# A minibinder interface on a Cenarchaeum transcription initiation factor IIB family protein

The starting design is a 78-residue minibinder that rests its first and fourth helices against a largely helical surface of the target, a transcription initiation factor IIB family protein from an unclassified Cenarchaeum. All structures and binding effects described here are computed, and none is measured.

Target sequence: MREERFIKQDRELAEEWCNALNISDIDGVMDVYREAIQSGILRGRTVPAVLTTSIYVWVRRNNKPITMREVADCCGTPKTVVEKIMNKLGPHPKQDPHVFVQRGFKRLNLPDNTTYQLSKRYTDLGPAMQAAIAVLLSARRANHQVNIPSVSGAVGVQPDAMRRYVTSTGGLKERKI

Starting design: MEDVENLTEEEKKEEIVYYARNYFGMSEKKAERFYRYVKRGRIEEIEKEFKKLSKNASPIARKRVKRFKNRVKEYLSQ

Co-folded model of the target and the binder:
């Protein structure tokens, strides 16, 4: 069991990383962290690894438009380590693709009321990729000049992953819409 | 972080061992050995351990290594 003076040190690290991610709810992150260490199933994991994962669990629980890769990169914990700890902690709520769409619109300087649709065809994709596709189609329908690099950067997906999906489905433009 | 001059020897051990184990992944035995290097002023062994911690560390992780190294220097200066 960790002593209170050492939890205080762990909090200082949490504050640093949360500030870098624009997360103001440090107490909420630390509540997740205390849950994680109380479980005892993370014995042998370092504070940085557990704390990084606790931030991402908080992101999932609060439906924030931040990806696992973004949290992992900010905190310096490999994404694969975050995945392993997430799996040990149990199931976590999925983020709503809608919040990633709004992130994309904001970063691409599109109006907040821009129309879009989340296609049922893509429900098996992660929420950020579902959002990236919706943003691309919506922006093109509204005659905004966007491309895969700009949309993927705005939403938080990897451009090569987005490009491969668009290419593998025969190009989204080839459908009668 | 409390000033080193206000810590007992046991509190110093607890802090060194906590960081070595929980921030840097040392075993309990290795962390206690590291504390003994610090207590005895074994500078070469201390620097060898810090080189190991930095070798494969990301820039973000190296920042934590540097903070721990600075704390150990405070202990050595007594």
């Amino acid at each position: 069991m960790r002593e209170e003076r050492f939890i205080k040190q762990d909090r200082e690290l949490a504050e640093e990383w949360c500030n870098a991610l624009n997360i103001s709810d440090i107490d909420g992150v630390m509540d997740v962290y205390r849950e994680a260490i109380q479980s005892g199933i993370l014995r042998g994991r370092t504070v940085p690894a557990v704390l990084t994962t606790s931030i991402y669990v908080w992101v999932r629980r609060n439906n924030k438009p931040i990806t696992m890769r973004e949290v992992a990169d900010c905190c310096g914990t490999p994404k694969t380590v975050v995945e392993k700890i997430m799996n040990k902690l149990g199931p976590h709520p999925k983020q709503d693709p809608h919040v990633f769409v709004q992130r994309g619109f904001k970063r691409l300087n599109l109006p907040d009321n821009t129309t879009y649709q989340l296609s049922k065809r893509y429900t098996d994709l992660g929420p950020a990729m579902q959002a990236a596709i919706a943003v691309l189609l919506s922006a093109r329908r509204a005659n905004h000049q966007v491309n895969i690099p700009s949309v993927s950067g705005a939403v938080g997906v990897q451009p090569d992953a987005m490009r491969r999906y668009v290419t593998s489905t025969g190009g989204l433009k080839e459908r009668k819409i | 972080m409390e000033d080193v001059e206000n810590l007992t020897e046991e509190e110093k051990k607890e802090e060194i061992v906590y960081y070595a184990r929980n921030y840097f992944g040392m075993s309990e035995k290795k962390a206690e050995r590291f504390y003994r290097y610090v207590k005895r002023g074994r500078i070469e062994e201390i620097e060898k351990e810090f080189k190991k911690l930095s070798k494969n560390a990301s820039p973000i992780a190296r920042k934590r290594v540097k903070r721990f190294k600075n704390r150990v220097k405070e202990y050595l200066s007594q």

On binder helix 1, E11, E14, E15 and Y18 gather around target R5 and F6, and Y19 hydrogen bonds to target Q9. Binder Y18 and Y23 hydrogen bond to target D10, while the backbone of N22 pairs with that of target V47. On helix 4, I60 lies against target C75 and G76, R64 covers target L13 and P48, and K63 and R67 form salt bridges with target E16.

Each design adds swaps to the parent sequence, meaning the best design up to that point. Swaps always refer to binder residues.

## Helix 4 and the rim of helix 1

The first design combines E15Q, R64L and R67T, and computed binding stays about level. Leucine covers target L13 and P48 as the arginine did, suggesting that position 64 works through its hydrocarbon portion. T67 gives up the salt bridge to target E16, Q15 only grazes target F6, and the hydrogen bonds from binder E11 and Y19 to target R5 and Q9 disappear. These losses appear tolerable in this combination, but the swaps are not kept.

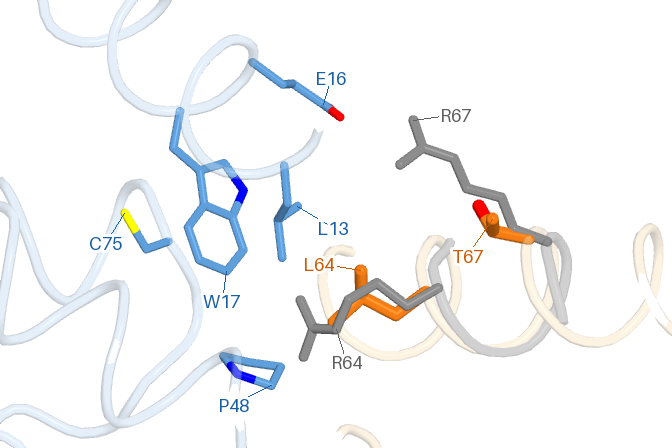
R64L and R67T near target L13, E16 and P48, with old side chains in gray, new ones in orange and target residues in blue. Throughout, dashed lines are the polar contacts of just the one model drawn; the text goes by what most predictions agree on, which may be fewer bonds.

E15K, N22R and G25M together give a large predicted loss. R22 retains the backbone pairing with target V47 and adds a hydrogen bond to the backbone of target L42, while M25, in a binder loop, settles against target T46. However, K15 only brushes target F6 and Q9, binder Y23 no longer lies closely against target D10, and binder E11 and Y19 again lose their hydrogen bonds. The added contacts may come at the expense of how helix 1 sits.

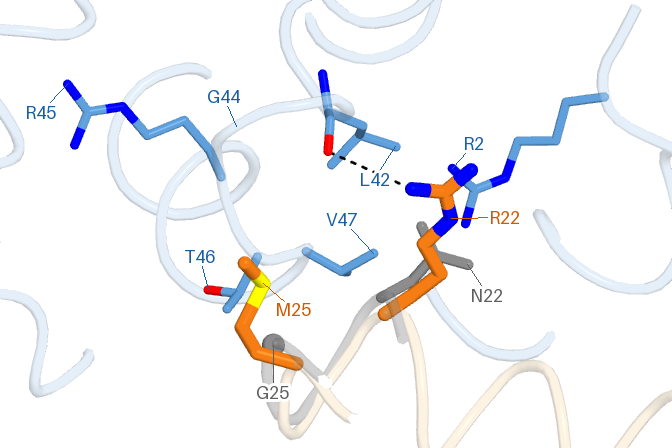
N22R and G25M with target L42, T46 and V47.

With I60W and R67L, the binder is predicted to bind much more weakly. The tryptophan spreads over target E16, W17, A20, C74 and C75 and hydrogen bonds to the C74 backbone. L67 loses the bridge to target E16, and the binder E11 backbone lets go of target R5. Both losses were tolerated in the first design, so suspicion falls on the bulky ring, although the contacts alone do not explain the result.

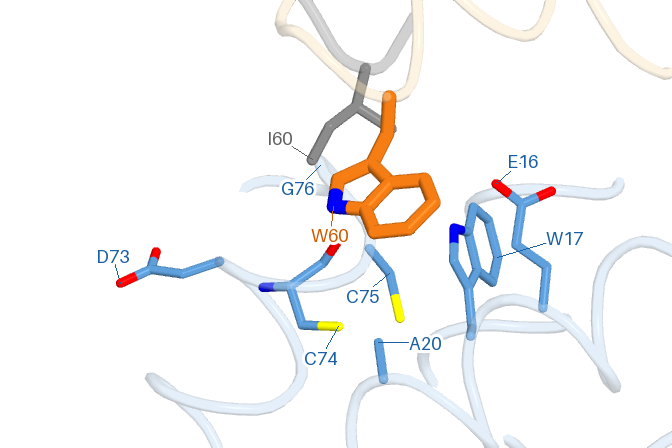
I60W with target E16, W17, A20, C74 and C75.

The design carrying E15L, N22T and I60Y underperforms badly in silico. It has no reliable placement on the target, so its new contacts cannot be read. In the parent sequence, these positions meet target F6, the V47 backbone, and C75 and G76, respectively. An aromatic ring at 60 may fit poorly, or the β-branched threonine may unsettle helix 1.

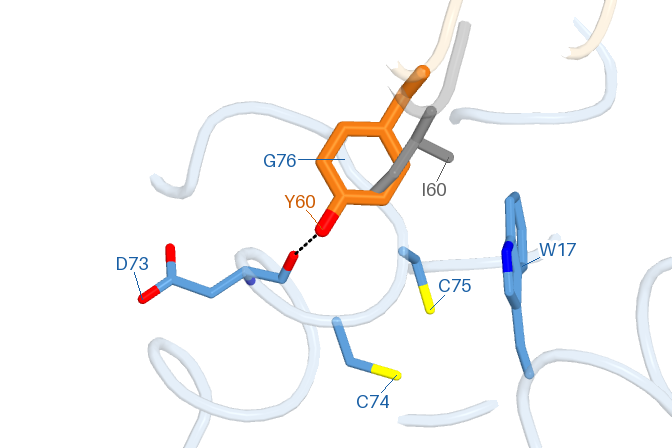
I60Y with target W17, C74, C75 and G76.

## The polar contacts and the L13 patch

Y23F with K63S makes the design far less likely to bind, by the model, and leaves its position uncertain. Phenylalanine lacks the hydroxyl that Y23 offers to target D10, and serine has neither the charge nor the reach of the lysine that pairs with target E16. Either missing interaction with these acidic residues could be responsible.

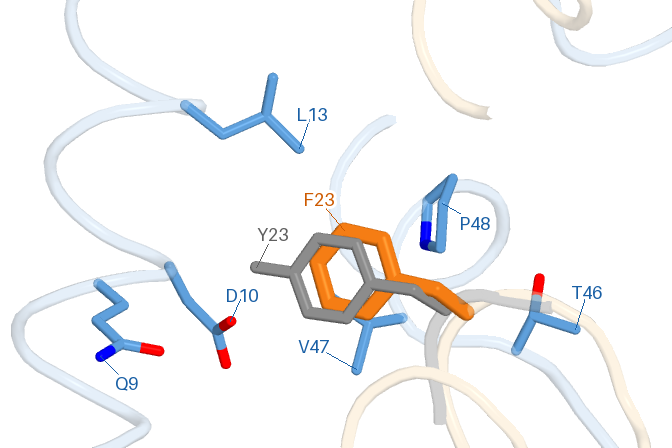
Y23F with target D10, V47 and P48.

F24I and R64M bring no clear predicted change. Binder F24, on helix 1, only skims target T46, so little is given up when isoleucine makes no lasting contact. Methionine preserves the contact with target L13 and P48, again suggesting that this patch needs no charge. Binder I60 shifts from target C75 toward W17, and Y19 loses its hydrogen bond to target Q9. The starting design remains the parent sequence.

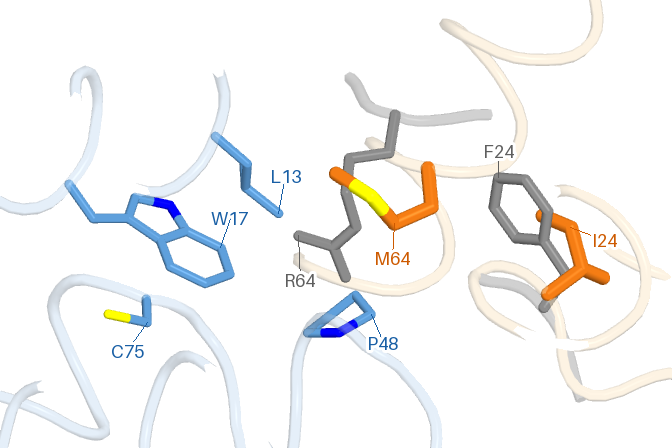
R64M and F24I with target L13, W17 and P48.

Computed binding goes down sharply with E11L, E14L and E15S, and no dependable bound arrangement emerges. The original glutamates surround target R5 and F6, with binder E14 supplying a salt bridge to R5. Stripping the negative charge from this stretch of helix 1 plausibly leaves the target arginine without a partner, though no single swap can be blamed.

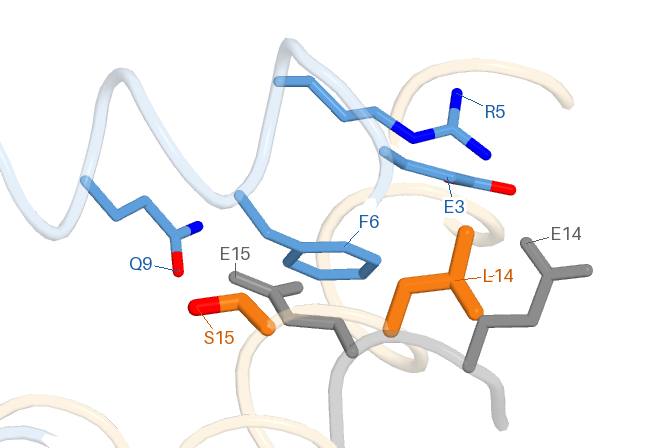
E14L and E15S with target E3, R5, F6 and Q9.

Pairing I60P with R64I yields a predicted gain. Proline keeps the contacts with target C75 and G76 and adds C74, while I64 reaches target W17 as well as L13 and P48. Only the backbone hydrogen bond from binder E11 to target R5 is lost. Proline is often well accommodated at the start of a helix, and its compact ring may suit the spot where the target helix turns into a loop. Isoleucine offers a fully nonpolar surface to a nonpolar patch. Their contributions cannot be separated, and both swaps enter the parent sequence.

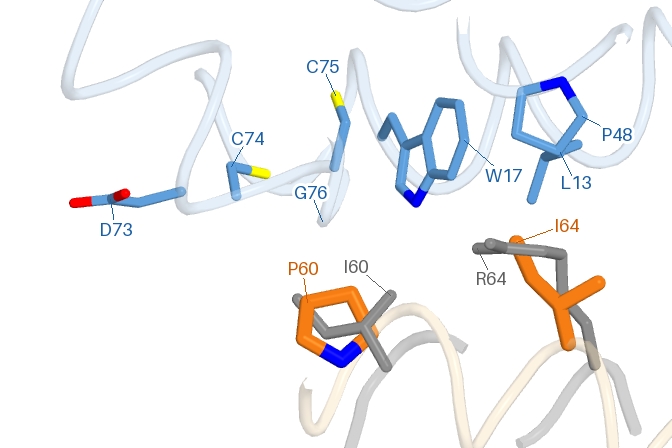
I60P and R64I with target L13, W17, P48, C74, C75 and G76.

## The edge along target R5, Q9 and E12

Adding D3K, V17L and Y19R produces a design that is predicted to bind more tightly. R19 maintains the hydrogen bond to target Q9 without the tyrosine's close packing. Positions 3, in the opening loop, and 17, in helix 1, have no persistent contact with the target before or after. Binder M1 gains a backbone hydrogen bond to target E12, while binder E15 loses its hold on target F6 and Q9. The contacts offer no clear explanation, although a more positive binder might suit the nearby acidic target residues. All three swaps are carried forward.

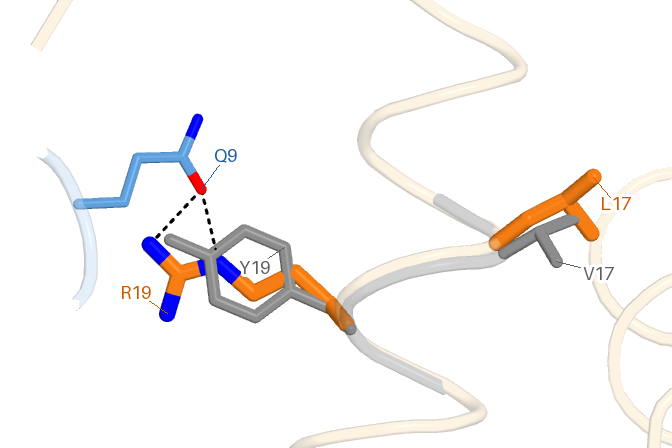
Y19R and V17L with target Q9.

Against this new parent sequence, E14D, K63Y and R67D cause a large predicted loss. The shorter D14 still bridges to target R5, but target E16 loses its positive partners: Y63 merely leans on it, and D67 makes no stable contact. Binder Y23 also loosens against target D10, while binder S58 gains a hydrogen bond to the target G76 backbone. A likely cost is leaving E16 unpaired with another carboxylate nearby.

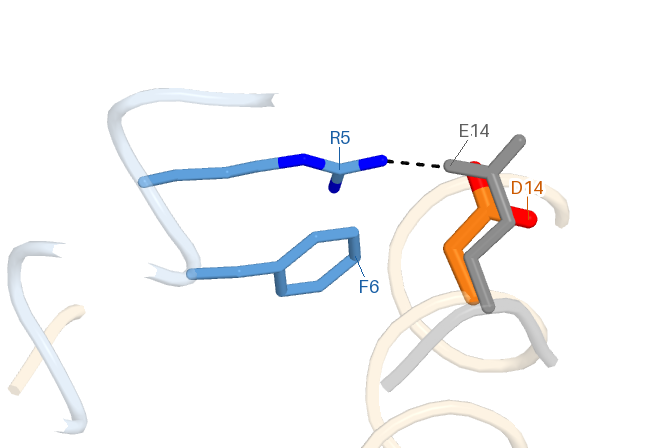
E14D with target R5 and F6.

E14H with E15Q underperforms the parent sequence in silico. Histidine rests against target F6 in place of the glutamate's salt bridge to target R5, Q15 loses an already faint contact, and binder M1 releases target E12. Because E15Q appeared earlier in a design with unchanged computed binding, the lost bridge is the more probable cause. An acid at 14 seems useful despite its proximity to target E3.

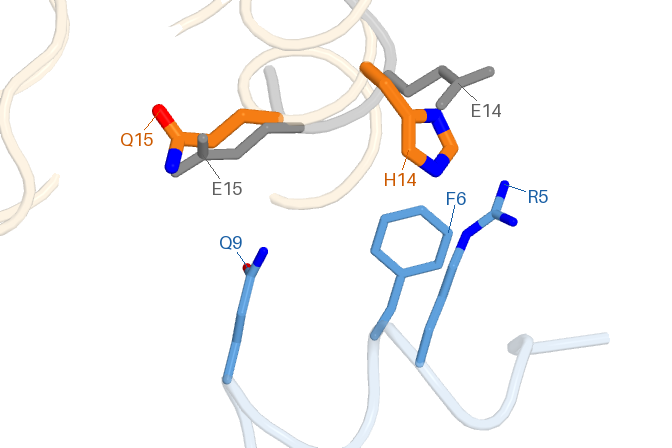
E14H and E15Q with target R5, F6 and Q9.

M1S and E15D leave computed binding essentially where it was. Serine makes the same backbone hydrogen bond to target E12 as methionine, as expected for an interaction that needs no particular side chain. D15 forms a hydrogen bond to target Q9, which the glutamate only grazed, but with no evident benefit. Neither swap is retained.

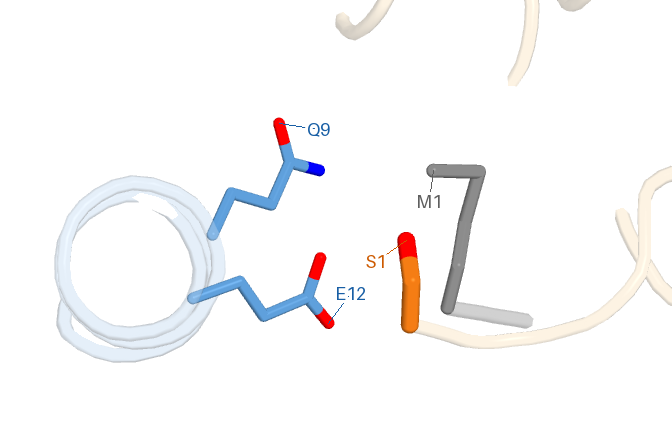
M1S with target Q9 and E12.

## The center at target D10 and V47, and its flanks

A design with E14K, Y23E and P60L is much less likely to bind, by the model, and cannot be placed with confidence. Each swap has a plausible cost. Lysine puts a positive charge where E14 paired with target R5. Glutamate brings a negative charge toward target D10 and removes the ring that covered target V47 and P48. Leucine adds bulk where proline fitted against target C74 to G76.

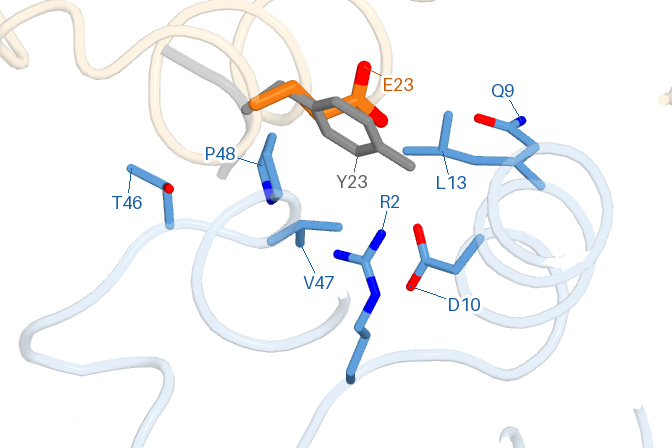
Y23E with target D10, V47 and P48.

With R19H and N22F, the design performs about as well as the parent sequence in silico. Histidine takes over the arginine's hydrogen bond to target Q9, and F22 keeps the backbone pairing with target V47. That main-chain interaction probably explains why so different a side chain is accepted at 22, although the earlier arginine and threonine designs caution against assuming that any residue will do. The parent sequence is unchanged.

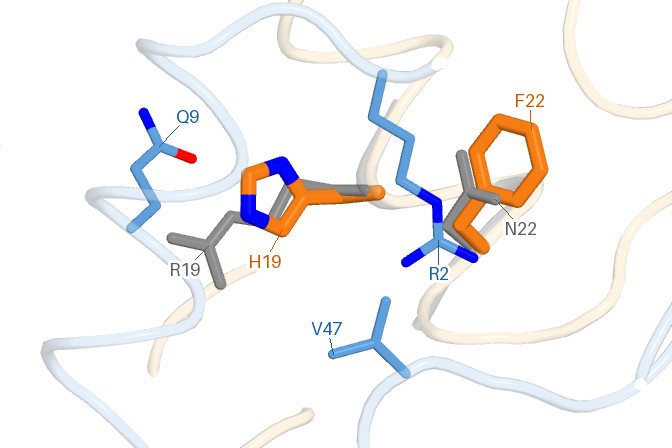
N22F and R19H with target R2, Q9 and V47.

Computed binding goes down steeply for E15D, Y23F and R67N. F23 still covers target V47 and P48 but loses both the hydrogen bond and the close contact with target D10. N67 scarcely reaches target E16, and position 15 remains marginal. E15D and the loss of the bridge from 67 were each tolerated in other combinations, which points to the tyrosine hydroxyl without isolating it.

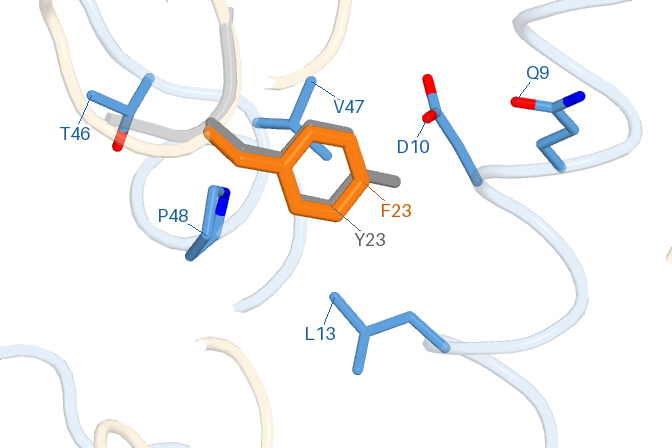
Y23F with target D10, L13, V47 and P48.

The combination of E15A, Y18F and Y23G is predicted to bind far more weakly, with no trustworthy bound structure. It removes the hydroxyls through which Y18 and Y23 engage target D10. Glycine also deletes the ring beside target V47 and P48 and may destabilize helix 1. These changes probably matter more than trimming the lightly engaged binder E15.

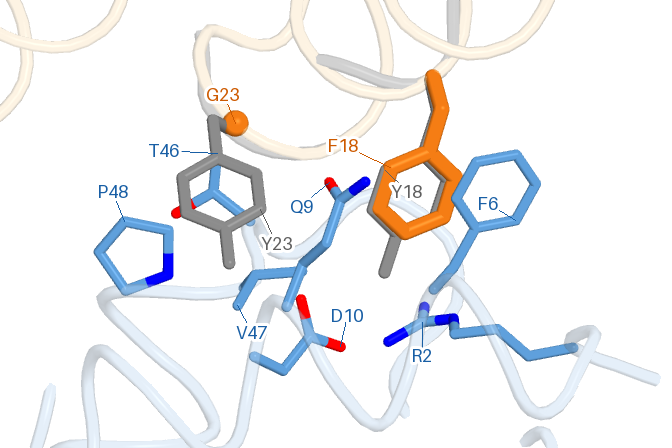
Y18F and Y23G, laid onto the pose of the parent sequence, with target R2, F6, D10, V47 and P48.

R21I, S58N and R67K amount to neither a predicted gain nor a loss. Lysine preserves the salt bridge to target E16, and position 21 on helix 1 has no lasting contact with either side chain. N58, in the loop before helix 4, turns a glancing contact with target G76 into a closer one and hydrogen bonds to its backbone. Binder K63 settles against target E16, but P60 loses contact with target C74, so the changes may offset one another. These swaps are not adopted.

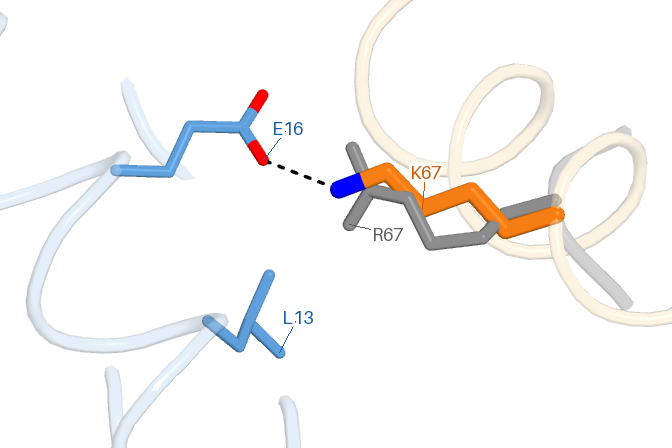
R67K with target L13 and E16.

## The interface as a whole

The best design carries D3K, V17L, Y19R, I60P and R64I. It outperforms the starting design in silico, and its interface is predicted with confidence.

Final design: MEKVENLTEEEKKEEILYRARNYFGMSEKKAERFYRYVKRGRIEEIEKEFKKLSKNASPPARKIVKRFKNRVKEYLSQ

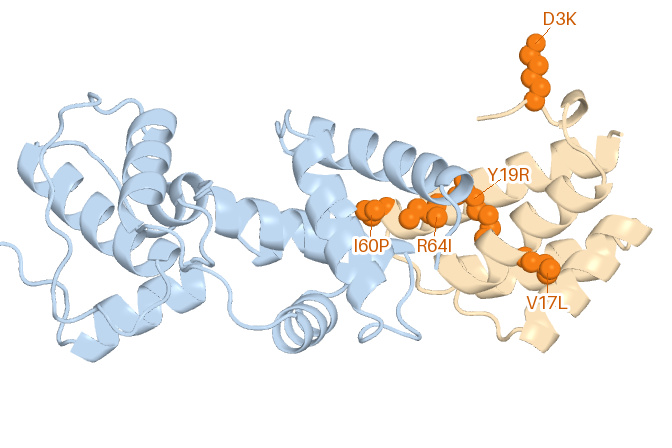
The whole final complex, with the target in pale blue, the binder in pale orange and side chains that differ from the start as orange spheres.

Because every design changes several residues, preferences at single positions are inferences. On helix 1, the predictions favor tyrosines at 18 and 23, whose hydroxyls meet target D10 while their rings cover target R2 and F6, and V47 and P48, respectively. The case is strongest for Y23, since every design that replaces it suffers a large predicted loss. They also favor glutamate at 14 opposite target R5, a hydrogen-bonding side chain at 19 for target Q9, and a backbone at 22 positioned to pair with target V47. Positions 1, 15 and 21 appear more permissive.

On helix 4, the favored combination is a compact proline at 60 against target C74 to G76 and a nonpolar isoleucine at 64 against target L13, W17 and P48. Target E16 should keep a positive partner, with lysine at 63 supported by arginine or lysine at 67. The predictions argue against aromatic bulk at 60, removing the hydroxyls that face target D10, and leaving target R5 or E16 without an opposite charge. Extra contacts at the rim do not appear to make up for disturbing these central interactions.